Designing a minibinder for a ribbon-helix-helix protein

The target was a ribbon-helix-helix domain-containing protein from Thalassobaculum, or possibly one domain of it. Its binding site combined a largely hydrophobic helical surface with a border of polar and charged residues, several of them in loops.

Target sequence: MQEADLNSDGKNRHRLRRNVTIGERRTSVSLEGHVWLGLSDVCQREAIDIDALCTEVDRRRVRSSMSSALRVFLLLYFRGLAEAIGNHHAAGRPDGAGHLAMALDVFSAGEQLREAA

Starting sequence of the 93-residue binder: MSRAERIERMVDELLERYAPKIERVGGENDPEFRRLARRLLLAFLEGSAEADEAWAEIFEIVISDAPEFVPVFAEILYEADELKRELEAEERR

Here is the predicted structure of the unmutated complex.
């Protein structure tokens, strides 16, 4: 699905739908354009593809929709990155594995808390 | 009530429920965070293109200037997703 596109005047094209493979199944995910851009940025930083990232998020997801889970994960990932930079311990880890793992752990903890509530 | 009024009430009730947590995170950024969150939530529930613009601002402002709000915002987003599903279910009747 190609979506370079157009929005008819910016009012009705707030979400883009893409198919992703999670584990062995394909599923359709609809997210805002800037959310897709952020996820792509994570993939580039962590040297993984989008299917792998979505699979890691899905493994920790409990009751949230996939779209909601990805939005929350994305916020947690970049928060962790911003905090590392602000602490003068530059995020110089080449593959970024520490940031991804930490964000997934925080996301997982939040999912478990939501389940109990 | 109208759909727009229903959405505004849902958003305002959600933000009011989280007001104590927003206040605990606190500081000078509470009003700006609440205003930005309200803008996103309204646009998200209405399905308007404004939601994408609000996301761009959230990435620029909240993550860069006030990352301490991210955990409470994440909770709010989970609730907003459920509210959208409720709204859509009501509209199918």
């Amino acid at each position: 699905m190609q979506e370079a596109d157009l929005n008819s005047d910016g009012k009705n094209r707030h979400r883009l739908r893409r198919n992703v493979t999670i584990g062995e199944r394909r599923t359709s995910v609809s997210l805002e354009g800037h959310v897709w851009l952020g996820l792509s940025d994570v993939c580039q930083r962590e040297a993984i593809d989008i299917d792998a990232l979505c699979t890691e998020v899905d493994r920790r997801r409990v009751r949230s929709s996939m779209s909601s889970a990805l939005r929350v994960f994305l916020l947690l990932y970049f928060r962790g990155l911003a905090e590392a930079i602000g602490n003068h311990h530059a995020a110089g880890r080449p593959d970024g594995a520490g940031h991804l793992a930490m964000a997934l752990d925080v996301f997982s903890a939040g999912e478990q808390l939501r389940e109990a509530a | 009530m109208s759909r727009a009024e229903r959405i505004e009430r849902m958003v305002d009730e959600l933000l009011e429920r989280y007001a104590p947590k927003i206040e605990r995170v606190g500081g000078e950024n509470d009003p700006e965070f609440r205003r930005l969150a309200r803008r996103l939530l309204l646009a998200f529930l209405e399905g308007s293109a404004e939601a994408d613009e609000a996301w761009a601002e959230i990435f620029e402002i909240v993550i860069s200037d006030a990352p301490e709000f991210v955990p409470v915002f994440a909770e709010i987003l989970y609730e907003a997703d459920e509210l959208k599903r409720e709204l859509e279910a009501e509209e199918r009747r």

At the start, the binder's third helix lay against target H14, E32 to V35, R71, L74, L75 and F78. Its fourth helix reached from target R79, past V72 and S65, to E111 and R114. All structures and outcomes were computed rather than measured, with each shift in binding reflecting a model's assessment of the interface. Each design was made from, and compared with, the best one so far, called the parent sequence.

The first design changed A49, which only grazed target H14 from the start of the third helix, to proline. A49P was predicted to be highly favorable to binding and was carried forward. The proline rested against H14, while binder D52 gained contact with target H14 and G33, and binder F44 with target R71. Proline restricts the backbone and often suits a helix's first turn, so it may have steadied this region.

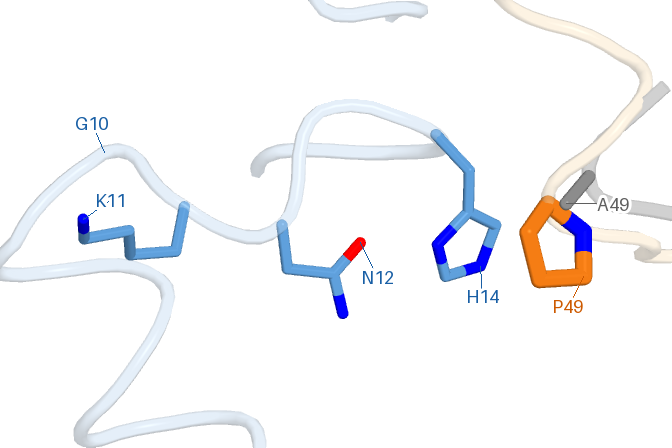
A49P beside target K11, N12 and H14, with the old side chain in gray, the new one in orange and target residues in blue. The close-ups each come from a single predicted structure, whose polar contacts are dashed; a bond that most other predictions lack is treated as absent in the text.

E53R reversed the charge of a third-helix residue that had no lasting contact with the target. Predicted binding deteriorated sharply. The arginine found no partner either, and contacts were lost elsewhere, including binder F44 with target R71 and binder F59 with target F78. The effect was presumably indirect.

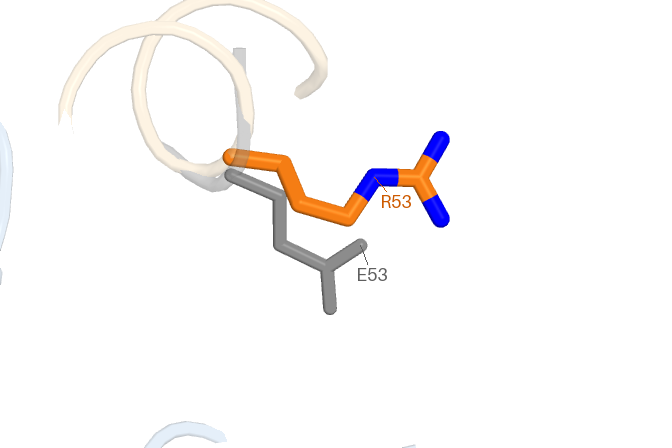
E53R, with no target residue near enough to be drawn.

D52H replaced an aspartate that hydrogen-bonded to target H34 and to the backbone of G33 and H34. With this change, the modelled interaction was far weaker than that of the parent sequence, and the binder could not be placed reliably. A small carboxylate suits the exposed backbone amides at the start of a helix, a role that histidine probably could not fill.

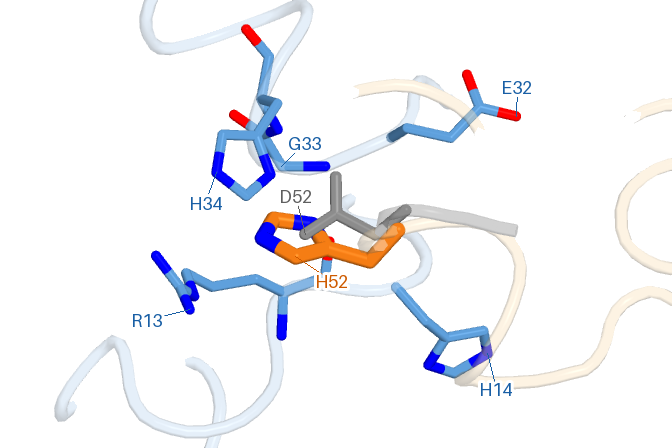
D52H laid onto the parent's pose, near target H14, E32, G33 and H34.

P67F put an aromatic ring in place of a fourth-helix proline that lay against target R79. The change appeared very unfavorable to predicted binding, and no dependable complex emerged. The ring may have been too large, or the helix may have needed proline's backbone constraint.

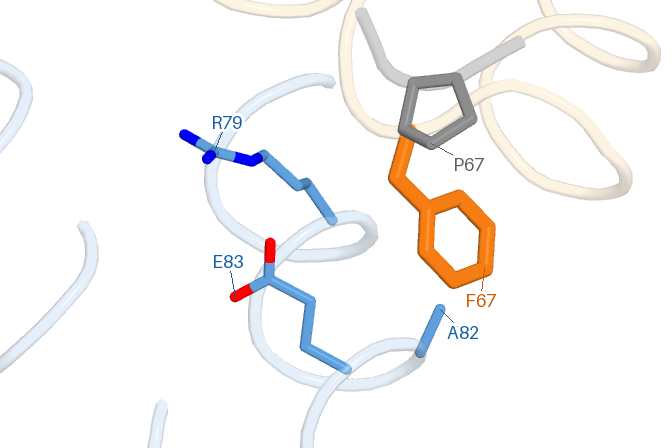
P67F near target R79, A82 and E83.

Farther along that helix, R85T shortened an arginine that only brushed target S65. Computed binding fell steeply. Threonine made no persistent contact, and the backbone hydrogen bond between binder I63 and target R79 disappeared, a distant loss with no obvious local explanation.

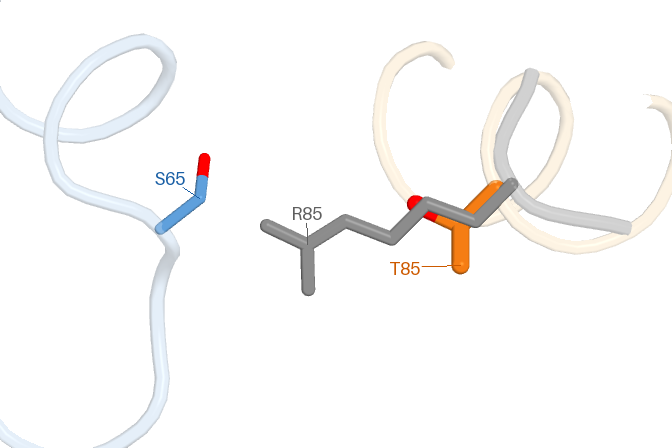
R85T beside target S65.

R85V replaced the same arginine near target S65 with a nonpolar residue. The predicted interaction was much weaker than the parent's. Valine also stayed clear of the target, and several contacts lapsed, including binder I63 with target L75. Threonine and valine both branch close to the backbone and suit helices less well than arginine, which could account for both results, as could the lost charge.

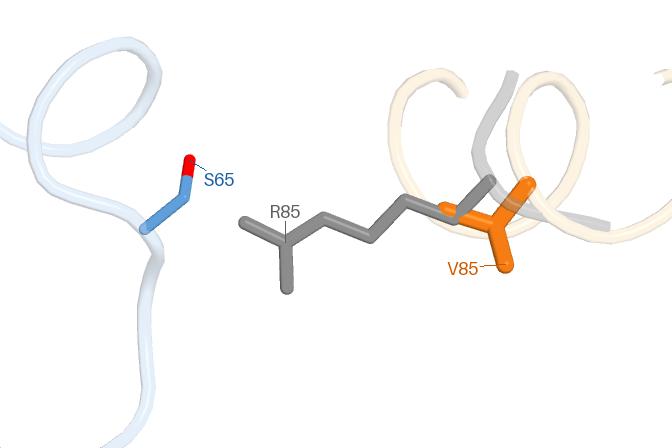
R85V beside target S65.

W55L reduced a third-helix tryptophan that touched target H34, V35 and R71. In the model, this was strongly unfavorable to binding and left the binder's placement uncertain. Leucine may have lacked the broad, flat surface needed here.

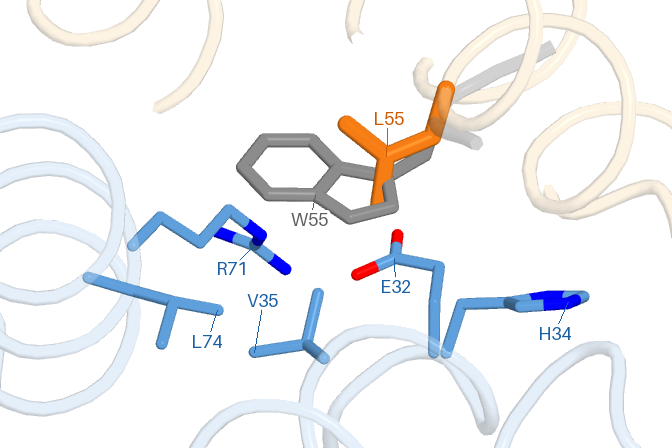
W55L laid onto the parent's pose, among target H34, V35 and R71.

The next design combined P49Q and P67W, replacing the prolines that met target H14 and R79, respectively. Expected binding dropped far below that of the parent sequence, with no reliable arrangement of the two chains. The result resembled that of P67F, although either change could have been responsible.

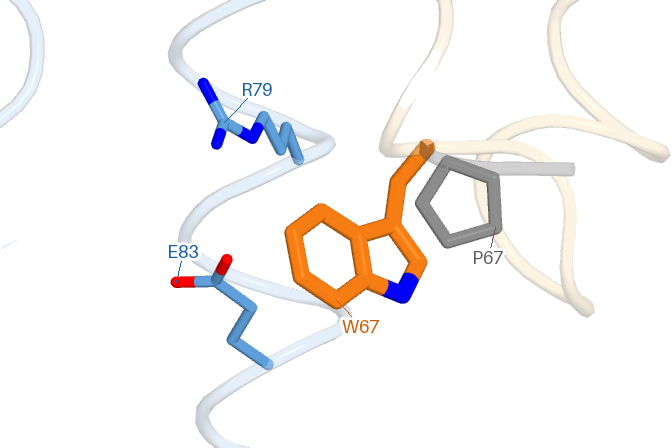
P67W near target R79 and E83.

P49A restored the alanine beside target H14, while D81E lengthened a fourth-helix aspartate that hydrogen-bonded to target S65 and S68 and formed a salt bridge with R71. Carrying both, the binder had a far weaker predicted interaction and no well-defined position. Losing the proline was probably costly in itself, and glutamate may also have overreached the aspartate's partners.

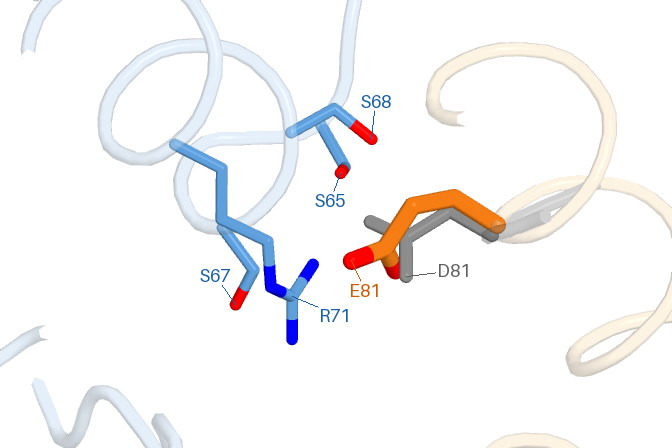
D81E laid onto the parent's pose, near target S65, S68 and R71.

A74L enlarged a fourth-helix alanine that sat against target V72. It was predicted to harm binding greatly, and no trustworthy complex was obtained. The helices probably approached too closely here to admit leucine.

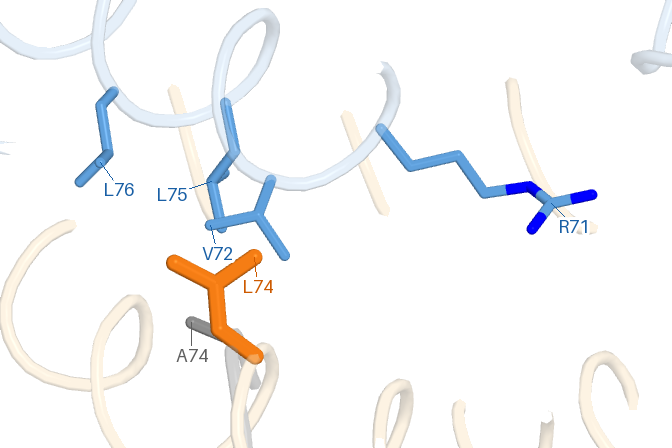
A74L laid onto the parent's pose, facing target R71, V72, L75 and L76.

I63H altered a third-helix isoleucine that contacted target L75, F78 and R79 and shared a backbone hydrogen bond with R79. Modelled binding worsened severely, and the binder's location became uncertain. A polar ring was probably ill suited to this mostly hydrophobic patch.

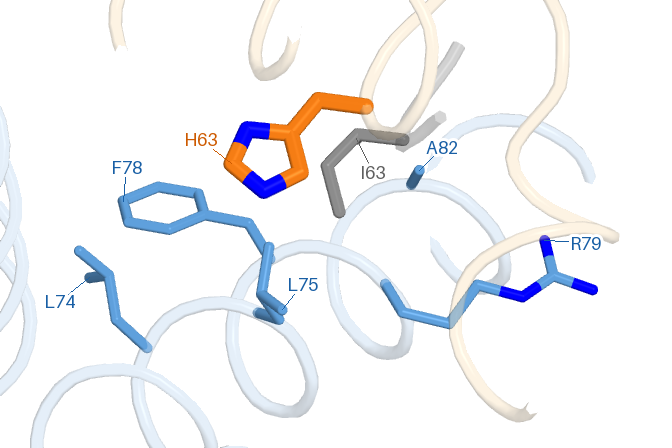
I63H near target L75, F78 and R79.

D52K and P67Y together replaced the aspartate at target G33 and H34 and the proline at target R79. The computed interaction was far weaker than the parent's, with no credible docking arrangement. Lysine reversed the aspartate's charge and tyrosine again put a ring at binder position 67, but their effects could not be separated.

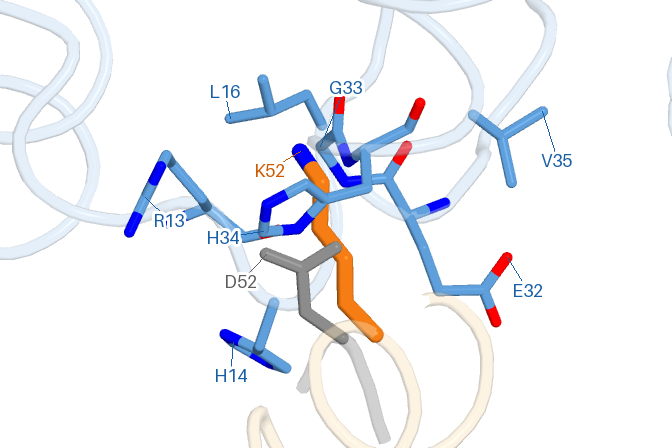
D52K laid onto the parent's pose, near target H14, E32, G33 and H34.

L40Y changed a second-helix leucine with no regular target contact, and W55F changed the tryptophan against target H34, V35 and R71. The pair was predicted to favor binding, and both joined A49P in the parent sequence. Binder Y40 hydrogen-bonded to target E32, while binder F55 kept the contact with V35. The new bond, the fit of a smaller aromatic ring, or both may have helped, but neither change was tested alone.

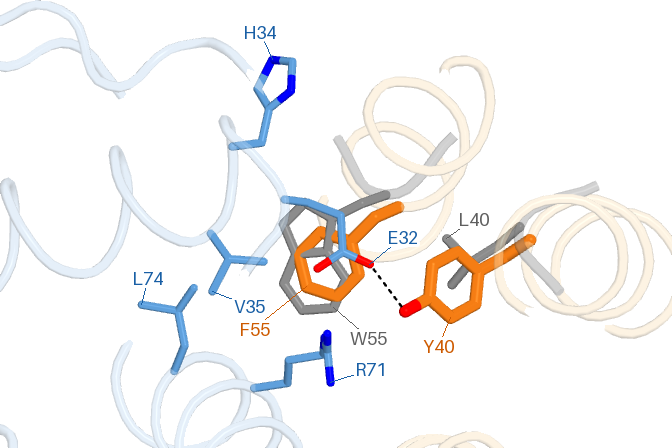
L40Y and W55F with target E32, H34, V35 and R71.

K84L replaced a fourth-helix lysine whose positive charge lay close to that of target R15. Predicted binding improved, and the change was kept. Leucine made only glancing contact with R15, and binder A51 settled against target H14. Relief of charge repulsion seemed a likelier cause than any packing by the leucine.

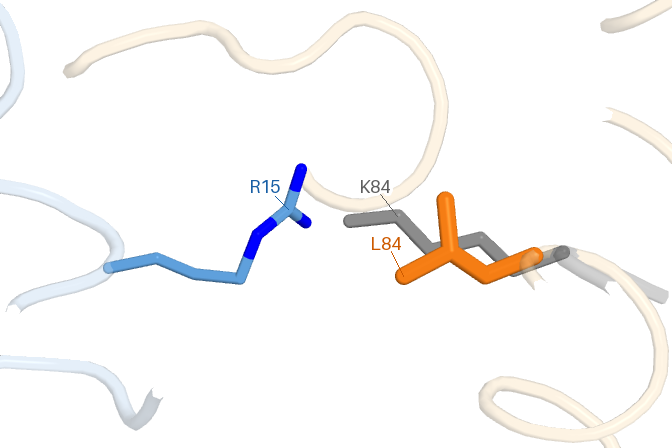
K84L beside target R15.

I58V trimmed a third-helix residue with no consistent target contact, while D81G removed the side chain that engaged target S65, S68 and R71. With both, the modelled interaction was much weaker, and the binder sat differently on the target. Binder V58 still had no partner, and G81 now skimmed target A82, I85 and G86. Loss of the aspartate's polar bonds was a plausible cause, though glycine's flexibility or I58V could have contributed.

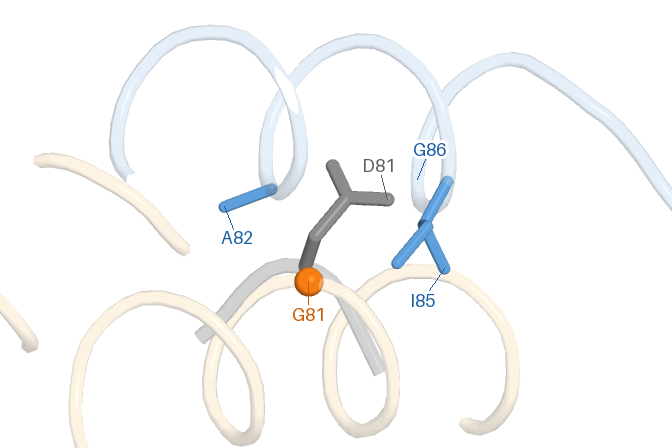
D81G, with the parent binder laid onto the new pose, near target A82, I85 and G86.

I63F exchanged the isoleucine against target L75, F78 and R79 for a larger hydrophobic residue. This proved very unfavorable to computed binding. The ring met target F78 and A82 but gave up L75 and R79, and the hydrogen bonds from binder Y40 to target E32 and from binder D52 to target G33 were lost. Together with I63H, this suggested that isoleucine's shape mattered as well as its hydrophobicity.

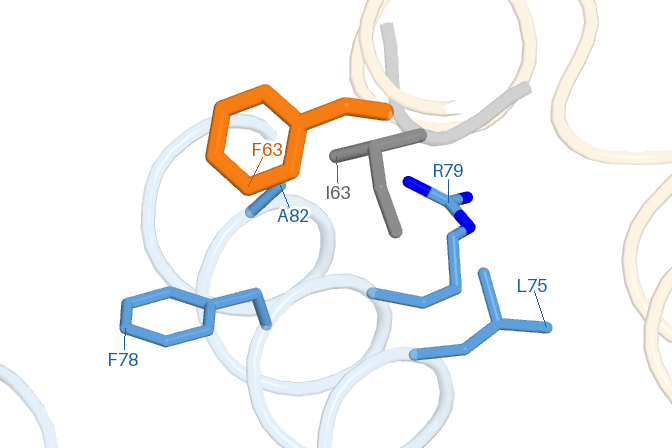
I63F among target L75, F78, R79 and A82.

P49S replaced the proline, by now in light contact with target K11 and H14, and V70I enlarged a fourth-helix valine against target L75 and R79. Predicted binding declined relative to the parent sequence. Serine lay against H14 and isoleucine kept valine's partners, but binder A51 lost its contact with H14. A looser helix start or crowding at binder position 70 could have been responsible.

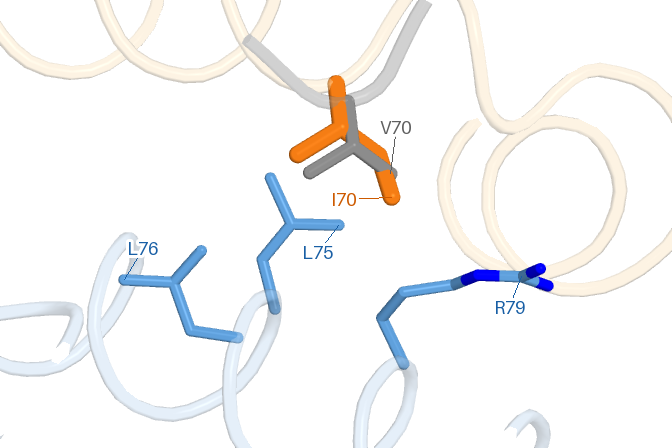
V70I near target L75, L76 and R79.

The best design overall carried L40Y, A49P, W55F and K84L. Its interface was modelled with confidence, and it was predicted to bind far better than the starting design.

Final sequence: MSRAERIERMVDELLERYAPKIERVGGENDPEFRRLARRYLLAFLEGSPEADEAFAEIFEIVISDAPEFVPVFAEILYEADELLRELEAEERR

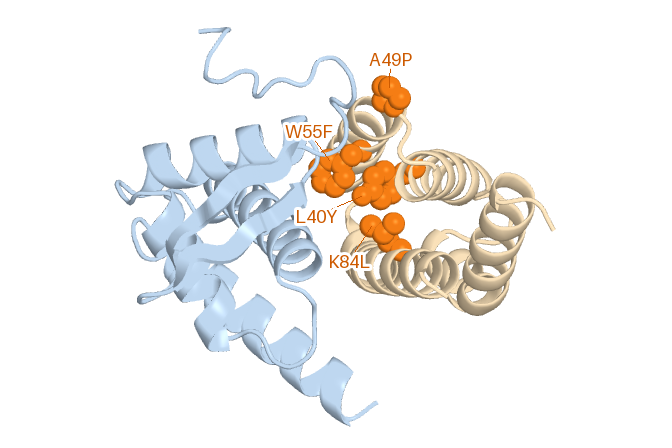
The final complex, with the target in pale blue, the binder in pale orange and the side chains changed by L40Y, A49P, W55F and K84L as orange spheres.

Taken together, the predictions favored a closely fitted hydrophobic center. Binder F59, I63, V70, F73, A74 and L77 covered the target surface around V72, L75 and F78, with isoleucine preferred at 63 and a small side chain at 74. Short acidic residues flanked this center, binder D52 at target G33 and H34 and binder D81 at target S65 and R71, while binder Y78, which was never varied, hydrogen-bonded to target E111. At the edges, the predictions favored proline at binder position 49 beside target H14, uncharged leucine at 84 beside target R15, and the pairing of tyrosine at 40 with phenylalanine at 55, facing target E32 and V35.

The changes to avoid in the binder, by the same predictions, were aromatic rings at 63 or 67, added bulk at 74, leucine in place of the aromatic residue at 55, and replacement of D52 or, less certainly, D81. Arginine at 53 and threonine or valine at 85 were also disfavored, so even positions with little or no target contact could not be assumed free to vary.